# Sequence changes in a minibinder against a four-helix bundle protein

The target is a four-helix bundle protein from Flavobacteriaceae.

Target sequence: MRDFKKYDVWNLSHKFVLKIYDVTERVPAKEKYQLIPQMQRATYSIPSNFSEGCGRDSDKDFNRFIQICLGSAHELEYFILLAKDLNYISE

Starting binder sequence: DPDEFSESSLIRELLEILAGIIRFINDEEGLRETRERVRASNIEFKEEIEEVIQKRLDELERNQ

Predicted starting complex, target first:
């Protein structure tokens, strides 16, 4: 089994989760139950599903969780664009 | 106000994370499926991700 904590990509994604939590502090309180939790969830899904994949024995199962990571990244890209278009963050 | 919280900065970091994740795909069929999903997507850095995927495919083929 893979030890996810040894991978640079996991550590980079974990730090990115912490950064997104800081970013969402700049988002207005009206988004408290809307955009904020959606951004945070999409972001932490990346290291969470990577670590879940690392616990799997087969490459096929590992790839399935990697596909979930990619889907979460696409979702997060949209949320970042939306936050910019709503003037919550700069371009 | 830090540049690291801008759309462009966040997207660049996300791209770096994606590139790192793609390097863990050891299944050529799965990697080609990922490439097709990226090609069908509207992600802003599509070409950069496709290049990372192609480089990974080349690495796997070289090790055969």
């Amino acid at each position: 089994m893979r030890d996810f904590k040894k991978y640079d990509v996991w550590n980079l994604s974990h730090k990115f989760v912490l950064k997104i939590y800081d970013v969402t502090e700049r988002v207005p309180a009206k988004e408290k139950y809307q955009l904020i939790p959606q951004m945070q969830r999409a972001t932490y899904s990346i290291p969470s599903n990577f670590s879940e994949g690392c616990g799997r024995d087969s490459d096929k199962d590992f790839n399935r969780f990697i596909q979930i990571c990619l889907g979460s990244a696409h979702e997060l890209e949209y949320f970042i664009l939306l936050a910019k278009d709503l003037n919550y963050i700069s371009e | 106000d830090p540049d690291e919280f801008s759309e462009s900065s966040l997207i660049r970091e996300l791209l770096e994370i994606l590139a790192g994740i793609i390097r863990f795909i050891n299944d050529e069929e799965g990697l080609r499926e990922t490439r097709e999903r990226v090609r069908a997507s509207n992600i802003e850095f599509k070409e950069e991700i496709e290049e990372v995927i192609q480089k990974r495919l080349d690495e796997l083929e070289r090790n055969q």

Nothing here is measured; every structure and every effect on binding is a computed prediction.

## p.Asp1Glu + p.Phe24Tyr

The binder is changed by p.Asp1Glu + p.Phe24Tyr. What follows for predicted binding is no net effect, so the starting design remains the incumbent. Binder Asp1 only grazes target Arg26, and glutamate finds no lasting partner. Tyr24 keeps the phenylalanine's contacts with target Tyr7, Val9 and Phe62 but loses Phe50. This largely aromatic patch seems to tolerate a hydroxyl without rewarding it.

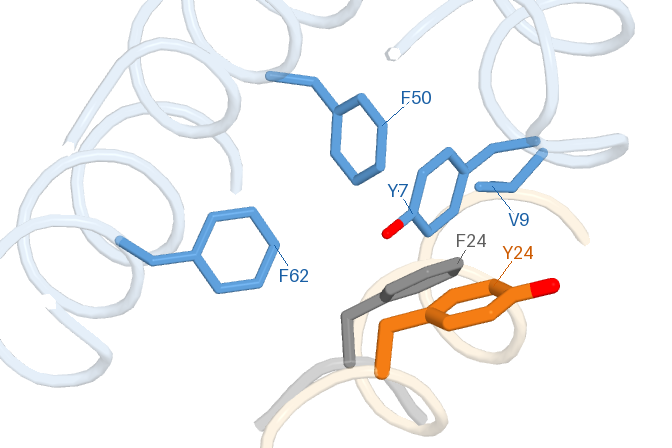
The site of p.Phe24Tyr, with the old side chain gray, the new one orange, and target Tyr7, Val9, Phe50 and Phe62 blue. Here and below, any dashes link polar atoms that lie close in one sampled model; only those that persist from model to model count as bonds in the text.

## p.Leu14Asn + p.Phe24Val

Predicted binding by the p.Leu14Asn + p.Phe24Val variant surpasses that of the incumbent, which it replaces. Like the leucine, Asn14 lies against target Phe16, Ala73 and Leu76, but it gives up Glu77 and hydrogen-bonds to the Ala73 backbone. Val24 retains target Tyr7, Phe50 and Phe62, so a ring appears unnecessary there. The new hydrogen bond may help by anchoring the helix, though either change could be responsible.

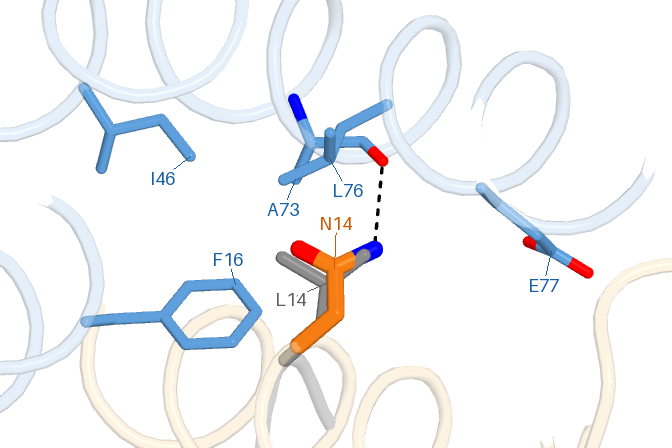
The site of p.Leu14Asn, with target Phe16, Ile46, Ala73, Leu76 and Glu77.

## p.Pro2Ile + p.Ile43Phe

With p.Pro2Ile + p.Ile43Phe, modelled binding holds, and the incumbent stays. Binder position 2 loses a glancing contact with target Arg26, which now forms a salt bridge with binder Asp3. In the binder's loop, Phe43 keeps target His74 and exchanges Glu77 for Ala73, apparently an even trade.

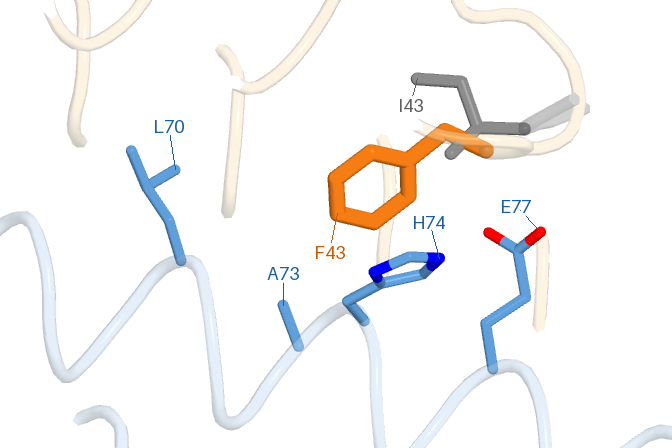
The site of p.Ile43Phe, with target Leu70, Ala73, His74 and Glu77.

## p.Ile11Arg + p.Ile17Tyr

Introduced into the incumbent, p.Ile11Arg + p.Ile17Tyr produces a large predicted loss in binding and is dropped. Binder Ile11 rests on target Glu77 and Ile80, whereas arginine only brushes Ile80. Ile17 nestles against target Leu12, Ser13 and Phe16; tyrosine keeps Phe16 and reaches Ile46 but leaves the others. The salt bridge from binder Glu7 to target Lys84 also disappears. Both substitutions plausibly disrupt the close fit of the first helix.

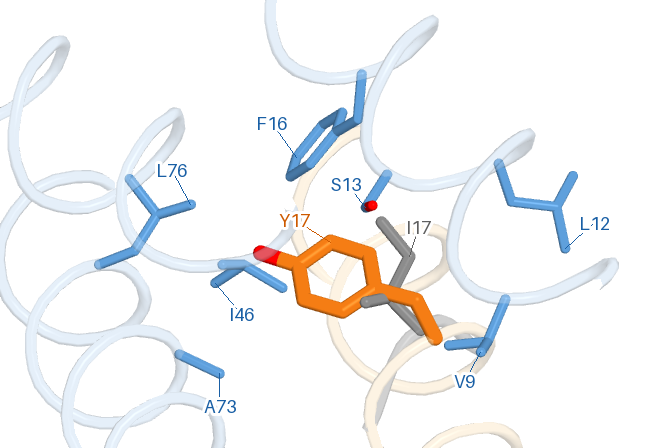
The site of p.Ile17Tyr, with target residues including Leu12, Ser13, Phe16 and Ile46.

## p.Glu4Tyr + p.Ile17Phe

If p.Glu4Tyr + p.Ile17Phe is engineered into this binder, the target is expected to find it a much looser partner. Tyr4 turns a faint contact with target Lys19 into packing and a backbone hydrogen bond, while binder Phe5 loses that lysine. Phe17 keeps the isoleucine's partners and adds target Ile46, so the contacts hardly explain the drop. Both rings at position 17 accompany large losses, which suggests crowding, although neither is tested alone.

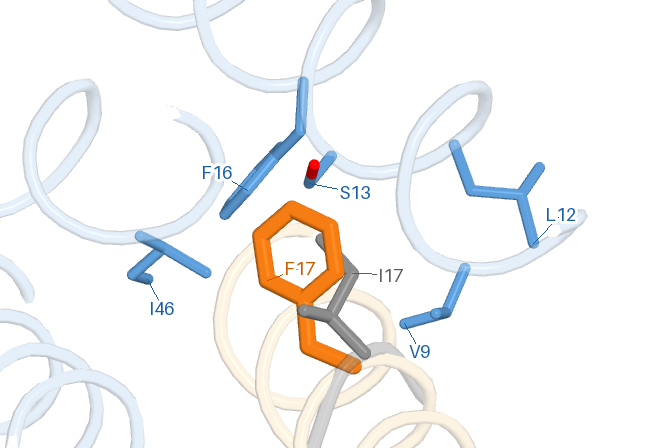
The site of p.Ile17Phe, with target Val9, Leu12, Ser13, Phe16 and Ile46.

## p.Leu18Phe + p.Asn26Lys

The binder is changed by p.Leu18Phe + p.Asn26Lys. Predicted binding is about the same, and neither change is kept. Phe18 extends the leucine's contact with target Leu70 to Ala73. Lys26 abandons the asparagine's partner, target Asp59, and sits near the similarly positive Arg2. Extra packing and charge repulsion may cancel, or both may matter little.

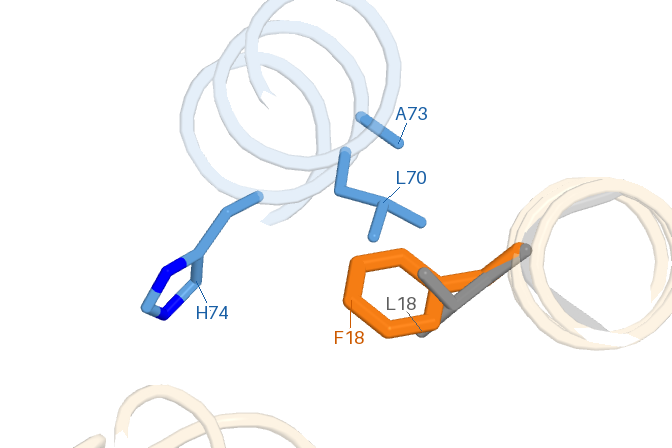
The site of p.Leu18Phe, with target Leu70, Ala73 and His74.

## p.Leu10Phe + p.Arg37Gln

Modelled binding by the p.Leu10Phe + p.Arg37Gln variant trails that of the incumbent. Binder Leu10 sits among target Phe16, Lys19, Val23 and Ile80. Phenylalanine gains Ile20 and Ile89 but loses Lys19, and Gln37 lacks the arginine's hydrogen bond to target Gln67. Binder Phe5 also leaves target Lys19 and Asp22, and the Glu7 salt bridge breaks, as though the larger ring displaces its neighbors.

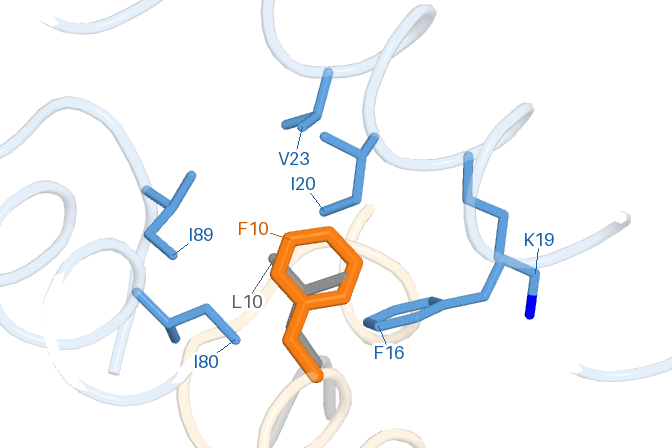
The site of p.Leu10Phe, with target Phe16, Lys19, Ile20, Val23, Ile80 and Ile89.

## p.Ser6His + p.Leu10Ile

With p.Ser6His + p.Leu10Ile, predicted binding worsens, so the incumbent stands. Binder Ser6 skims the end of the target chain, while histidine makes no stable contact. Ile10 trades target Lys19 for Glu91, and binder Phe5 loses target Lys19, Asp22 and Val23. Isoleucine matches leucine in size but branches nearer the backbone, so shape may matter in this pocket.

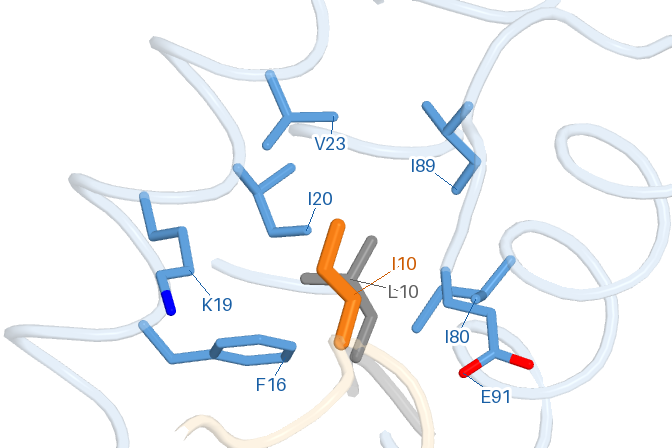
The site of p.Leu10Ile, with target residues including Phe16, Lys19, Val23, Ile80 and Glu91.

## p.Ile21Leu + p.Asp27Thr

Introduced into the incumbent, p.Ile21Leu + p.Asp27Thr produces a predicted gain in binding, and both changes are carried forward. Leu21 keeps target Cys69 and Leu70 and exchanges Ile66 for Val9 and Phe50, while binder Val24 shifts from Phe50 to Ile66. Leucine's more distant branch may reach further into this hydrophobic groove. Thr27 could also contribute, since it hydrogen-bonds to target Asn63, which aspartate hardly meets.

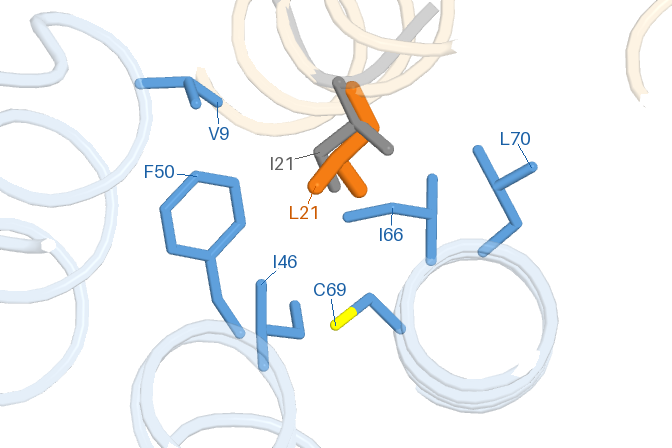
The site of p.Ile21Leu, with target Val9, Ile46, Phe50, Ile66, Cys69 and Leu70.

## p.Ile11Glu + p.Ile43Val

If p.Ile11Glu + p.Ile43Val is engineered into this binder, the target is predicted to find it a looser partner. Glu11 keeps target Ile80 and forms a salt bridge with Lys84, but loses Glu77. The shorter Val43 also loses Glu77, retaining only His74, and binder Phe5 leaves target Val23 and Arg26. An exposed salt bridge may be poor compensation for this packing. Both charges tried at position 11 appear in weaker models.

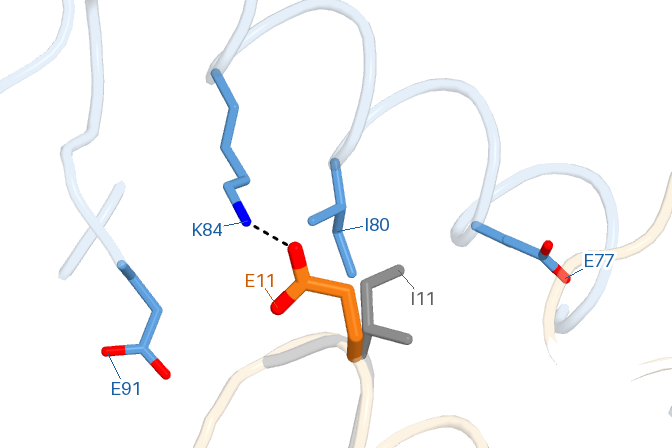
The site of p.Ile11Glu, with target Glu77, Ile80, Lys84 and Glu91.

## p.Ser6Ile + p.Leu21Ile

The binder is changed by p.Ser6Ile + p.Leu21Ile. What follows for predicted binding is severe impairment. Restoring isoleucine at position 21 forfeits target Val9 and Phe50, supporting the idea that leucine fits better. However, Ile6 loses serine's light touch on the target's tail, and binder Phe5 loses target Lys19, Val23 and Arg26. Both replacements of Ser6 coincide with lost Phe5 contacts, so position 21 cannot take all the blame.

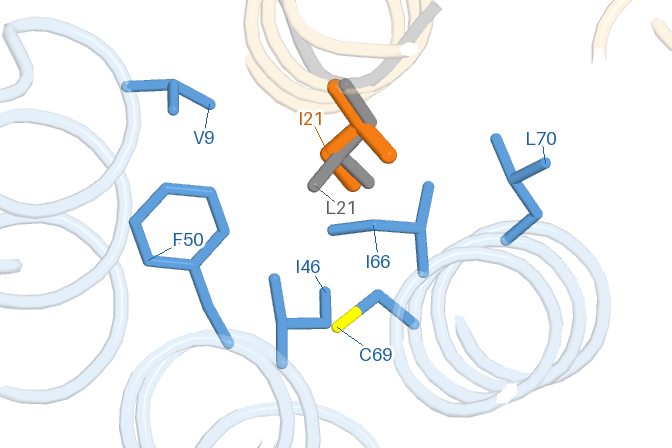
The site of p.Leu21Ile, with target Val9, Ile46, Phe50, Ile66, Cys69 and Leu70.

## p.Glu13Pro + p.Glu44Lys

Computed binding by the p.Glu13Pro + p.Glu44Lys variant resembles that of the incumbent, which stays. Pro13 keeps target Phe16 but surrenders the salt bridge to Lys19. Lys44 preserves a backbone hydrogen bond to target Glu77 and removes the pairing of negative charges there. That relief may offset the lost bridge. Proline usually strains a helix, and the contacts do not explain its tolerance here.

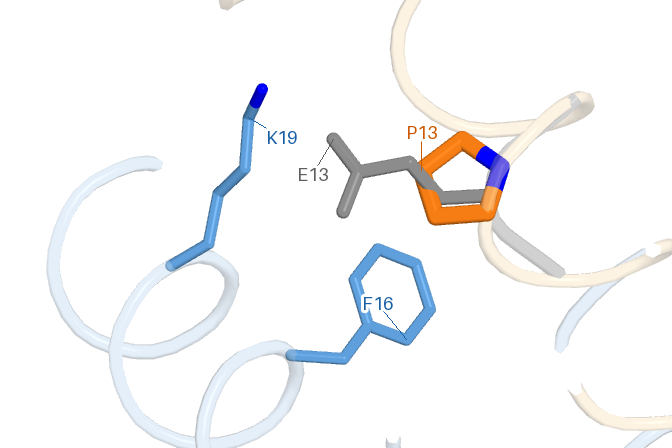
The site of p.Glu13Pro, with target Phe16 and Lys19.

## p.Leu15Tyr + p.Ile25Leu

With p.Leu15Tyr + p.Ile25Leu, predicted binding improves, giving a new incumbent. Neither residue at binder position 15 holds a contact with the target. In the loop after the first helix, Leu25 keeps target Ile66 and adds Asn63. Binder Thr27 swaps its hydrogen bond for packing against target Asp59 and Asn63, and binder Arg37 reaches target His74. A better-seated loop is a plausible cause, though Tyr15 could act indirectly.

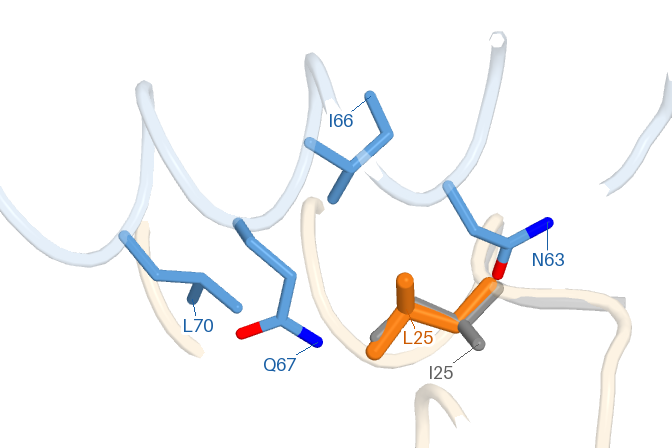
The site of p.Ile25Leu, with target Asn63, Ile66, Gln67 and Leu70.

## p.Glu7Asp + p.Glu13Tyr

Introduced into the incumbent, p.Glu7Asp + p.Glu13Tyr produces a loss in modelled binding. Binder Glu7 lies against target Ile80, Lys84 and Glu91 and shares a backbone hydrogen bond with Ser90. The shorter aspartate scarcely reaches Lys84 and Ser90, and binder Ser8 loses its hydrogen bonds to target Glu91. Tyr13 trades the Lys19 salt bridge for a hydrogen bond to the target's Leu12 backbone. Since the Pro13 variant tolerates losing that bridge, release of the target's tail seems the likelier cause.

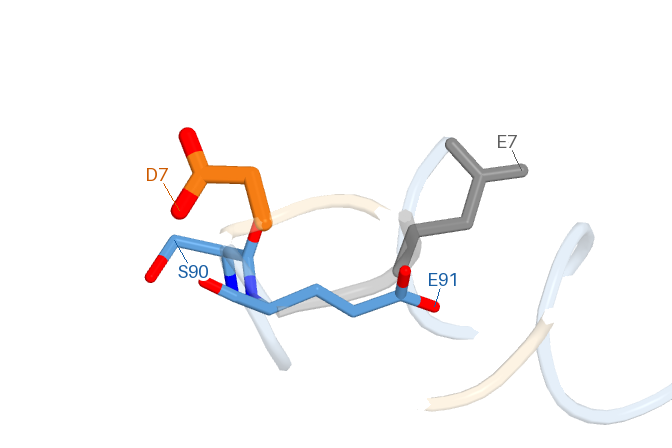
The site of p.Glu7Asp, with the old binder overlaid on the new pose beside target Ser90 and Glu91.

## p.Phe5Met + p.Leu25Arg

If p.Phe5Met + p.Leu25Arg is engineered into this binder, the target is expected to hold it more loosely. Met5 retains target Asp22, Val23 and Arg26 but loses Lys19. Arg25 keeps target Ile66, adds Leu70, and hydrogen-bonds to Gln67 and the Asn63 backbone. Yet binder Val24, Thr27 and Gly30 lose their respective contacts with target Ile66, Asp59 and Gln67. The long arginine may win its bonds at the expense of the surrounding loop.

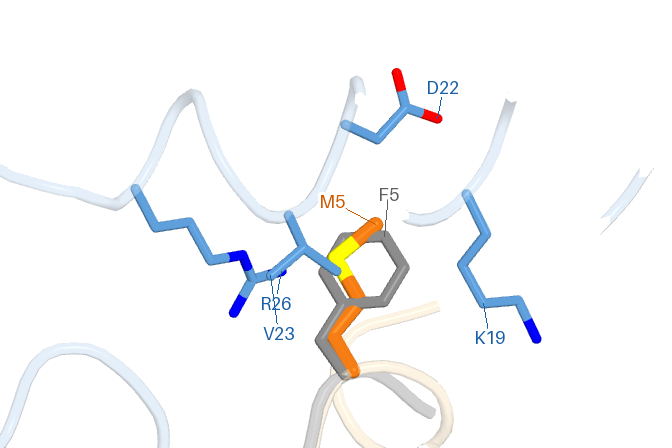
The site of p.Phe5Met, with target Lys19, Asp22, Val23 and Arg26.

## p.Leu10Glu + p.Asn14Leu

The binder is changed by p.Leu10Glu + p.Asn14Leu. Predicted binding falls sharply. Glu10 loses target Val23 and brings a negative charge into a mostly hydrophobic pocket, near target Glu91. Leu14 contacts target Ala73, Leu76 and Glu77 but gives up Phe16 and the hydrogen bond to Ala73. Binder Glu4 and Phe5 both lose target Lys19. Burying a charge is probably costly, and undoing Asn14 may add to the penalty.

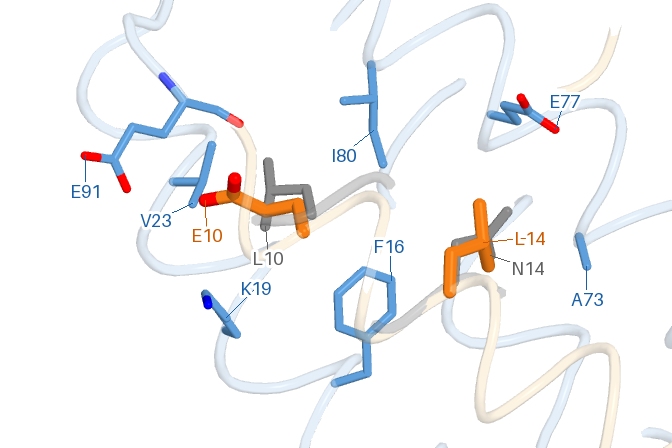
The sites of p.Leu10Glu + p.Asn14Leu, with target residues including Phe16, Val23, Ala73, Glu77 and Glu91.

## p.Phe5Leu + p.Arg37Gln

Predicted binding by the p.Phe5Leu + p.Arg37Gln variant matches that of the incumbent, which is retained. Leu5 keeps target Lys19, Val23 and Arg26, losing only Asp22. Gln37 gives up the arginine's hydrogen bonds to target Gln67 and its contact with His74. These seem dispensable, which points toward p.Leu10Phe as the cause of the earlier loss with p.Arg37Gln, although the background differs.

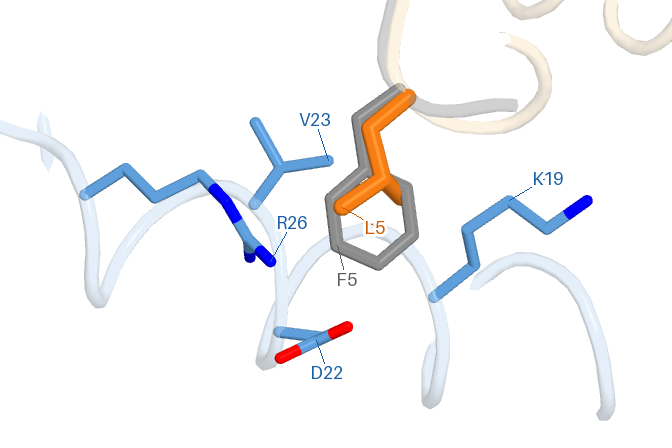
The site of p.Phe5Leu, with target Lys19, Asp22, Val23 and Arg26.

## The resulting design

The best design carries p.Leu14Asn + p.Leu15Tyr + p.Ile21Leu + p.Phe24Val + p.Ile25Leu + p.Asp27Thr. It is predicted to bind far better than the starting design, with a confidently modelled interface.

Final binder sequence: DPDEFSESSLIRENYEILAGLIRVLNTEEGLRETRERVRASNIEFKEEIEEVIQKRLDELERNQ

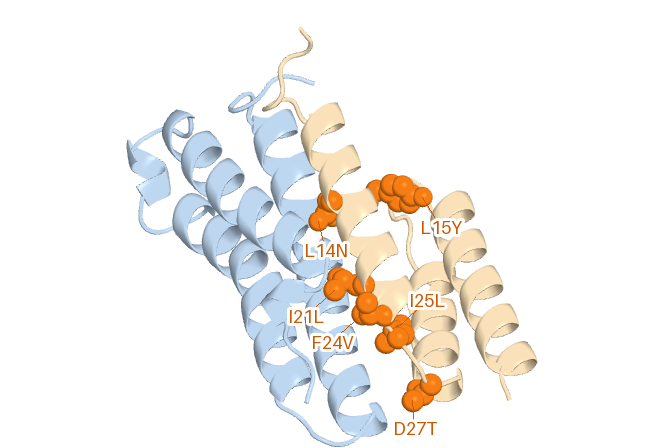
The whole final complex, with the target pale blue, the binder pale orange, and side chains that differ from the start as orange spheres.

## What the target wants from a binder

The predictions favor aliphatic side chains of particular shapes along the binder's first helix: Leu10 among target Phe16, Val23 and Ile80; Ile11 against Glu77 and Ile80; Ile17 against Leu12, Ser13 and Phe16; and Leu21 reaching Val9 and Phe50. Valine suffices at binder position 24, and Leu25 suits target Asn63 and Ile66. Binder position 5 accepts phenylalanine or leucine against target Lys19, Val23 and Arg26.

The favored polar residues in the binder are Asn14, bonded to the target's Ala73 backbone; Thr27, beside target Asp59 and Asn63; and Ser6, Glu7 and Ser8 along the target's tail.

The models argue against rings at binder positions 10 and 17, isoleucine at 10 and 21, charges at 10, 11 and 25, a bulkier residue at 6, and a shorter one at 7. Because changes are made in pairs, each preference is an inference. Across these variants, a new contact does not by itself improve predicted binding, so check what the neighboring residues lose.